User: How can a binder grip a surface where positive charges crowd around exposed backbone and a protruding aromatic ring? That is the problem posed by this site on the PH domain of human Docking protein 3.

The target is: PIKDGILYQQHVKFGKKCWRKVWALLYAGGPSGVARLESWEVRDGGLGAAGDRSAGPGRRGERRVIRLADCVSVLPADGESCPRDTGAFLLTTTERSHLLAAQHRQAWMGPICQLAF

The starting nanobody is: QVQLQESGGGLVQAGGSLKLSCTASGLTFSTYDMGWFRQIARKKREFVASIDAGSGRTNYLDSVKGRFIISRDDAKNTLYLQMNSLKPEDTAVYYCAADKGSWGVIGYKTPIYWGQGTQVTVSS

Here is the predicted structure of the unmutated complex.
Amino acid sequence: PIKDGILYQQHVKFGKKCWRKVWALLYAGGPSGVARLESWEVRDGGLGAAGDRSAGPGRRGERRVIRLADCVSVLPADGESCPRDTGAFLLTTTERSHLLAAQHRQAWMGPICQLAF
Amino acid sequence: QVQLQESGGGLVQAGGSLKLSCTASGLTFSTYDMGWFRQIARKKREFVASIDAGSGRTNYLDSVKGRFIISRDDAKNTLYLQMNSLKPEDTAVYYCAADKGSWGVIGYKTPIYWGQGTQVTVSS
């Protein structure tokens, strides 16, 4: 991957929006696959689902993939409530709008835009 | 056909405890975010607690934090709510709910499944 680190991704359930900490991997297209953002939810320091390993603080749940070929836009989301010391950005694909937050959002938005567009 | 069935409700004195159960069929239980809601007659259904699929992360209504504990047993397709230090204001019909959830804002809907409810009455 050309970039990895912590992001926060919005999860919605029962009509409620919640921020979840994820470990994210950004890949340029190549022999390993298409240009994509992979992520999985990290643990908050305790044990969760059995068998998850840390790729960082710890893994929860399934690995998710956003193909950059599906991206329509990547924009700052300054009006969104977001985790402390982060800035939010909106990654819109043909299916949905992913709300993400990062400590240094431009460090993610720049490379994502370069790979997607 | 998805079915959620609550049990364990009843009449209890203030300060007492109850444990609610919800058994699920017709869905892959381990992939659903699960929750408890409660409703007093003629009022809106109120969120009580939730537990995420996979991660097991929990959320609680502020007024029940420290008193109620949500848990799940995916092997038994069962959701639980341990209710301690019950107060008369906890009196309500309690509903089990299942939601597939979503990451991001989506343009399509998935249904939320609801149980039939179980009555909890806390007397003073």

Expert: It has to accommodate lysine and arginines, pair with strand edges and cover the ring. The nanobody's CDR2 faces target Lys13, Arg20 and Glu41, its CDR3 runs along target Gln9 to Val12, and several of its side chains surround target Phe14. Numbering is sequential along each chain, not an antibody scheme. All structures and outcomes here are computed, not measured.

User: With the start as incumbent, what about Trp103→Asp + Val105→Glu in CDR3? The tryptophan lies against target Gln9, His11, Arg20 and Arg64, and the valine's backbone bonds to target Ser97.

Expert: The calculation strongly disfavors this candidate and finds no reliable binding arrangement. Acids may seem suited to a basic site, but probably cannot replace a broad ring. Neither substitution can be blamed individually.

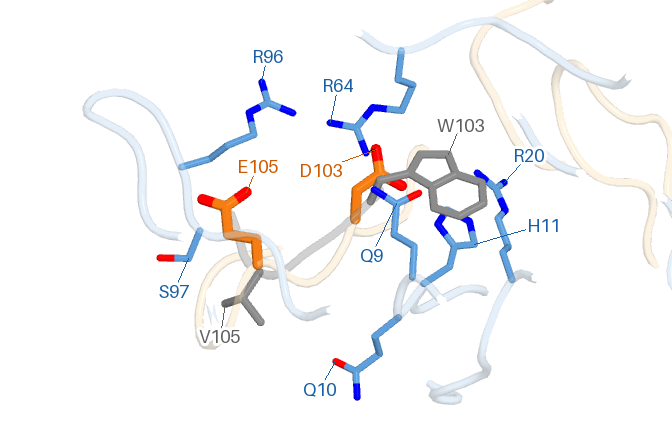
Trp103→Asp + Val105→Glu near target Gln9, His11, Arg20 and Ser97, with old side chains gray, new ones orange and target residues blue. Dashes in these pictures mark polar contacts in a single prediction; a bond that most other predictions lack is treated as absent in the text.

User: In CDR2, Asp52 forms salt bridges with target Lys13 and Arg20, though it sits near target Glu41. How does Asp52→Trp fare?

Expert: It is heavily disfavored, with no dependable placement. The likely cost is removing the charge that pairs with those basic residues while crowding them with a bulky ring.

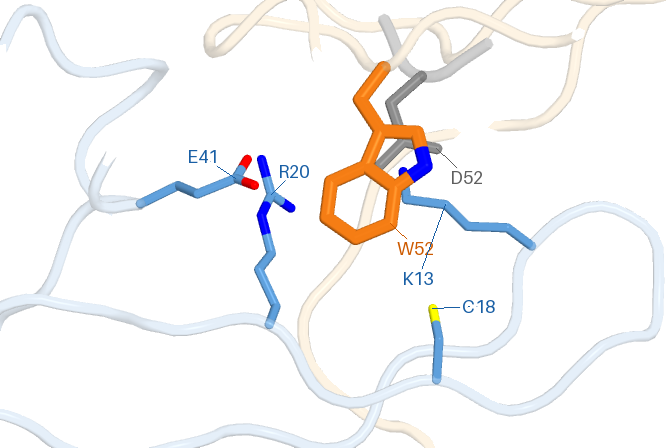
Asp52→Trp beside target Lys13, Arg20 and Glu41.

User: Take Ser50→Ala + Gly104→Pro. The CDR2 serine hydrogen-bonds to target Lys13, and the CDR3 glycine pairs backbones with target Gln10.

Expert: The pair is strongly disfavored, and the model cannot settle on a complex. Alanine lacks the hydroxyl and proline the backbone NH, so either could be responsible.

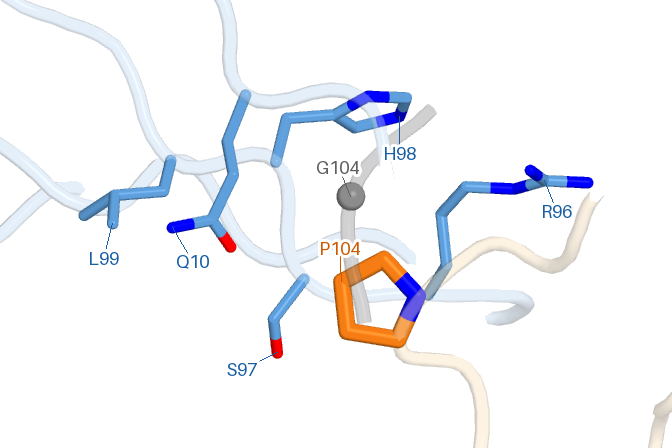
Gly104→Pro overlaid on the incumbent's pose, near target Gln10, Arg96 and Ser97.

User: And Gly104→Pro alone, at that backbone contact with target Gln10?

Expert: It too is strongly disfavored, without a credible pose. Proline's rigid ring probably keeps the loop from fitting the strand. It suffices to explain the previous result, leaving the alanine's effect unknown.

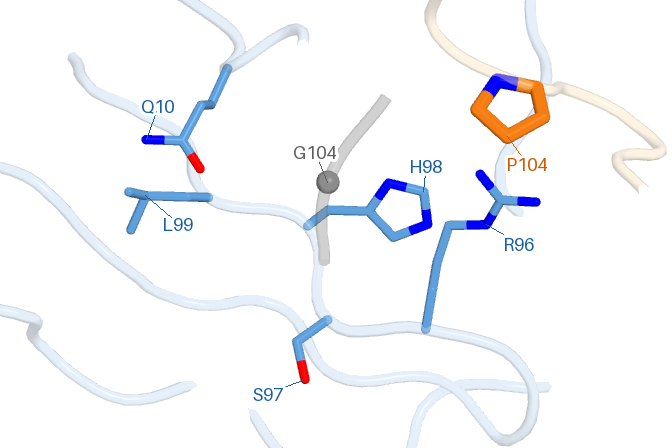
Gly104→Pro laid onto the incumbent's pose beside target Gln10, Ser97 and Leu99.

User: What about Asp33→Tyr + Val105→Thr? Asp33 in CDR1 hydrogen-bonds to target His11 and touches target Lys13, while Val105 has its backbone bond to target Ser97.

Expert: The calculation is about indifferent, so the incumbent stays. Tyrosine rests on His11 and Lys13 without the hydrogen bond, and threonine keeps the backbone bond. Binder Ser50 loses its bond to Lys13, so gains and losses may cancel.

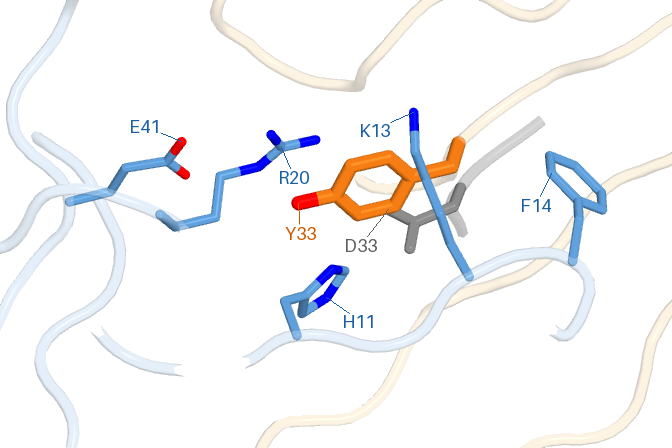
Asp33→Tyr near target His11, Lys13 and Phe14.

User: Consider Ser102→Phe + Trp103→Tyr. The serine's backbone bonds to target His11 and Val12. Besides its ring contacts, Trp103 hydrogen-bonds to target His11 and Arg96.

Expert: This candidate is disfavored. Phenylalanine keeps only the Val12 bond. Tyrosine covers much the same patch as tryptophan but bonds to target Arg64 instead, and binder Ser50 and Asn59 release target Lys13. The thinner polar network may explain the result, though the substitutions cannot be separated.

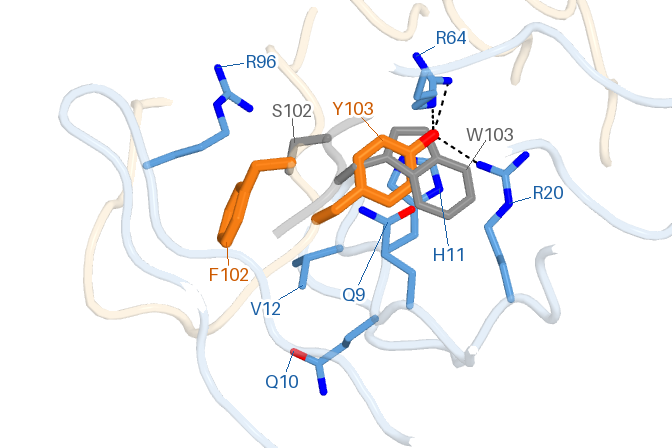
Ser102→Phe + Trp103→Tyr among target His11, Val12, Arg20 and Arg64.

User: How about Asp33→Tyr + Gly104→Asp, replacing the aspartate at target His11 and Lys13 and the glycine paired with target Gln10?

Expert: The calculation favors it, and it becomes the incumbent. Tyr33 lies on His11 and Lys13 and now hydrogen-bonds to the histidine. Asp104 gives up the Gln10 pairing but rests against target Arg96 and bonds to the backbone of target Ser97.

Binder Val105 gains contact with target Gln10 and Leu99, while Trp103 and Asn59 lose hydrogen bonds. CDR3 seems to reseat itself with an acid in basic surroundings, though the credit cannot be divided here.

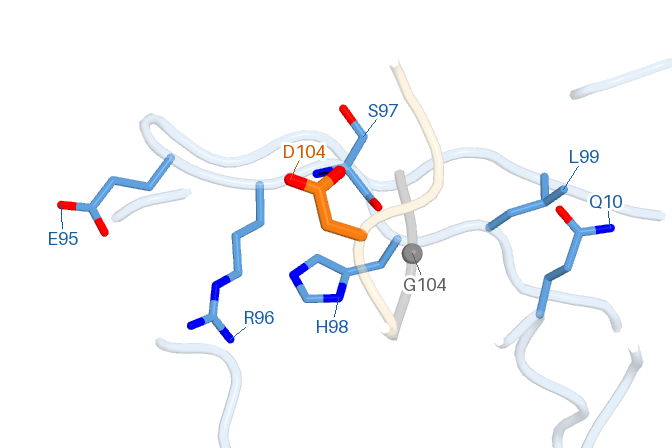
Gly104→Asp beside target Gln10, Arg96 and Ser97.

User: In CDR3, Asp99 touches target Phe14 and bonds to its backbone, while Ser102 bonds to target His11 and Val12. What does Asp99→Gly + Ser102→Arg do?

Expert: It is sharply disfavored, and no trustworthy complex emerges. Glycine removes a side chain that holds the Phe14 loop, and arginine brings positive charge near target Lys13 and Arg20. Either might be the cause.

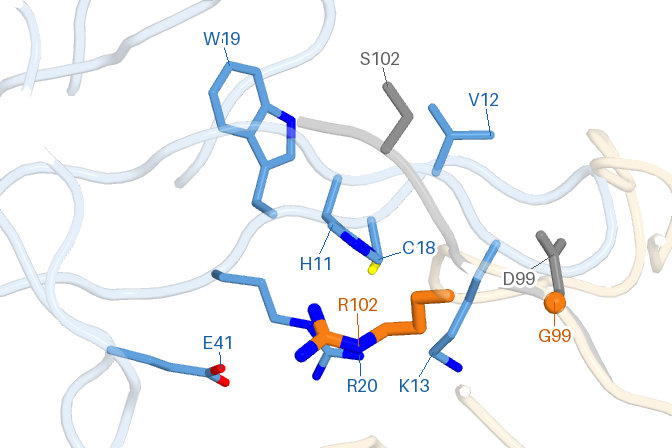
Asp99→Gly + Ser102→Arg overlaid on the incumbent's pose, near target His11, Val12, Lys13 and Arg20.

User: And Ile112→Arg, where the CDR3 isoleucine leans on target Phe14?

Expert: The calculation strongly disfavors it, leaving the docking uncertain. A charged, flexible side chain is probably a poor replacement for a hydrophobic wall around that ring.

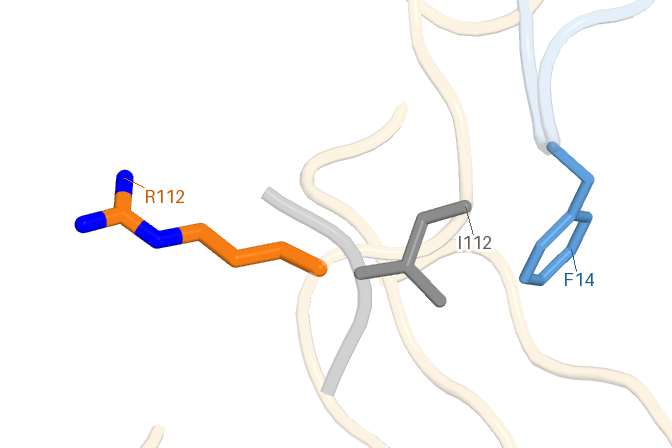
Ile112→Arg laid onto the incumbent's pose beside target Phe14.

User: What of Ala98→Ser + Val105→Thr in CDR3? The alanine only grazes target Phe14. The valine touches target Gln10 and Leu99 and pairs backbones with target Ser97.

Expert: This candidate is favored, and both substitutions enter the incumbent. Ser98 remains peripheral. Thr105 trades the Leu99 and Ser97 contacts for a hydrogen bond to Gln10 and packing on target Gln10, His11 and Val12.

Threonine keeps valine's branched shape and adds a hydroxyl, which plausibly suits this polar strand. It is not isolated, however, and its earlier pairing with Tyr33 brought no gain.

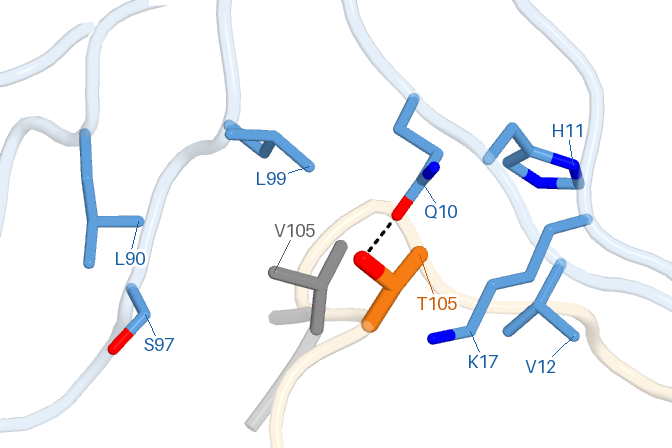
Val105→Thr near target Gln10, His11, Val12 and Leu99.

User: Tyr33 currently rests on target His11 and Lys13. What happens with the reversion Tyr33→Asp?

Expert: It is strongly disfavored. Aspartate still touches Lys13 but loses His11. This isolates position 33: in the present background, a ring spanning both residues appears more valuable than a negative charge near the lysine.

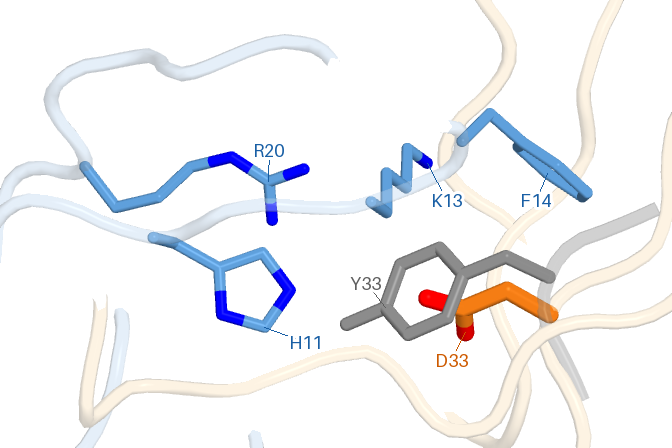
Tyr33→Asp beside target His11 and Lys13.

User: Take Gly56→Ser + Ser102→Arg. The CDR2 glycine has no lasting target contact, and the serine pairs backbones with target Val12.

Expert: The calculation weighs heavily against it and gives no reliable pose. Arg102 is common to two strongly disfavored candidates, suggesting crowding or charge repulsion, but it never appears alone. Replacing glycine could also strain CDR2.

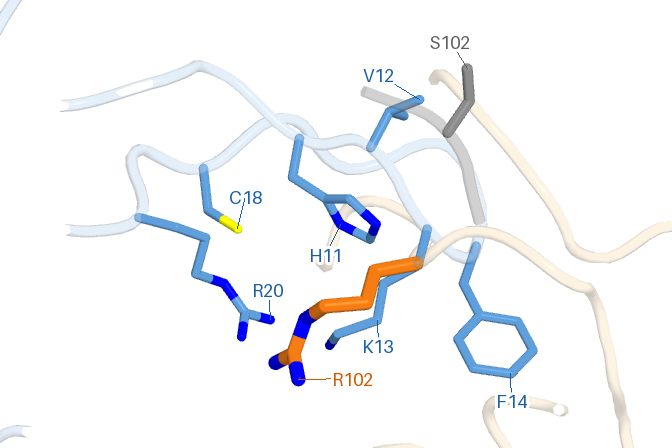
Ser102→Arg overlaid on the incumbent's pose, near target Val12, Lys13 and Arg20.

User: How does Gly35→Phe + Ile51→Val fare? The CDR1 glycine just brushes target Phe14, and the CDR2 isoleucine makes no consistent target contact.

Expert: It is strongly disfavored, with no convincing complex. The new ring may fill the space that Phe14 needs, although a contribution from the valine cannot be excluded.

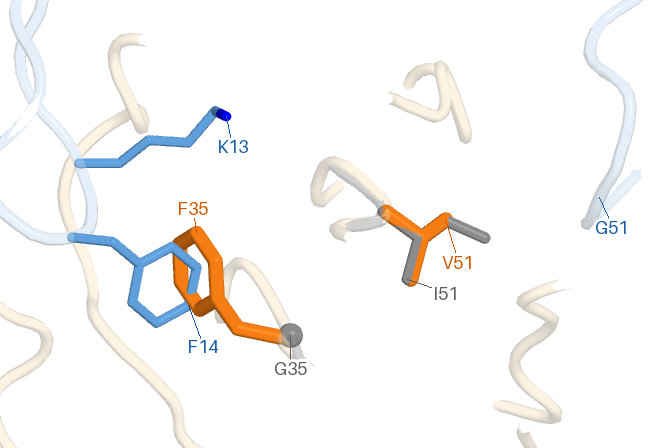
Gly35→Phe + Ile51→Val laid onto the incumbent's pose near target Lys13 and Phe14.

User: And Pro111→Lys, at a CDR3 position with no persistent target contact?

Expert: The calculation favors it, making it the incumbent. Lysine also stays clear of the target, so contacts do not explain the gain. Removing proline might let the loop settle differently.

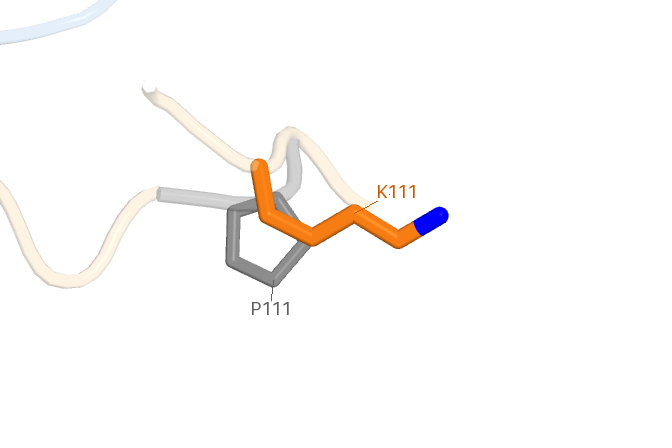
Pro111→Lys, with no target residue close enough to be drawn.

User: What about Arg57→Leu + Ile112→Phe? Arg57 in CDR2 forms salt bridges with target Glu41 and Asp44 but lies near target Arg20 and Arg60. Ile112 touches target Phe14.

Expert: The pair is disfavored, and the incumbent stands. Leucine forfeits the salt bridges and scarcely reaches Arg60, while phenylalanine still meets Phe14. Binder Tyr33 and Ser50 also lose their hydrogen bonds to the target. The salt bridges may be worth more than relief from like charges, but Phe112 could share the blame.

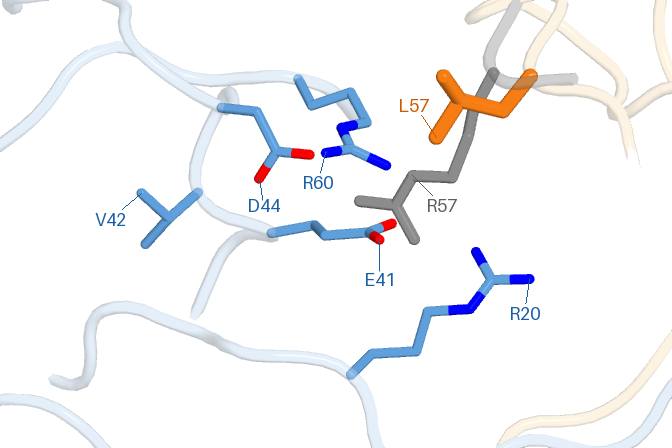
Arg57→Leu near target Arg20, Glu41, Asp44 and Arg60.

User: Which design comes out best overall?

Expert: The one carrying Asp33→Tyr + Ala98→Ser + Gly104→Asp + Val105→Thr + Pro111→Lys. The calculation strongly favors it over the start and models its interface with confidence.

Its sequence is: QVQLQESGGGLVQAGGSLKLSCTASGLTFSTYYMGWFRQIARKKREFVASIDAGSGRTNYLDSVKGRFIISRDDAKNTLYLQMNSLKPEDTAVYYCASDKGSWDTIGYKTKIYWGQGTQVTVSS

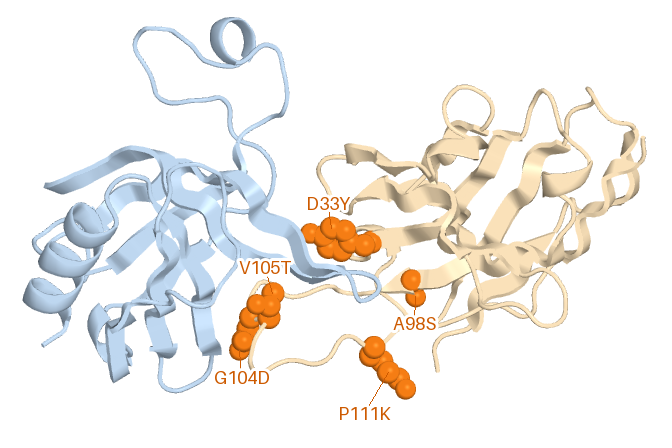
The whole final complex, with the target pale blue, the binder pale orange and side chains that differ from the start as orange spheres.

User: So what does this target want from a binder?

Expert: The predictions favor enclosing target Phe14 with binder Phe37, Ala97 and Ile112, with Asp99 bonding to its backbone. Around target His11, Lys13 and Arg20, they favor an aromatic side chain at binder position 33 and an acid at 52, the clearest single-position preferences along with Ile112. Binder Arg57 supplies a positive partner for target Glu41 and Asp44.

Along the target strands, the favored CDR3 has a small Ser102 pairing with Val12, a broad Trp103 ring, an acidic Asp104 by Arg96 and Ser97, and a Thr105 hydroxyl at Gln10. These preferences rest on combined substitutions. Away from the contacts, lysine is favored over proline at binder position 111.

The predictions argue against proline at binder position 104, tryptophan at 52 and arginine at 112. Less certainly, they also argue against bulky side chains at 35 or 102, acids at 103 and 105 together, and removing the charged side chains at 57 or 99.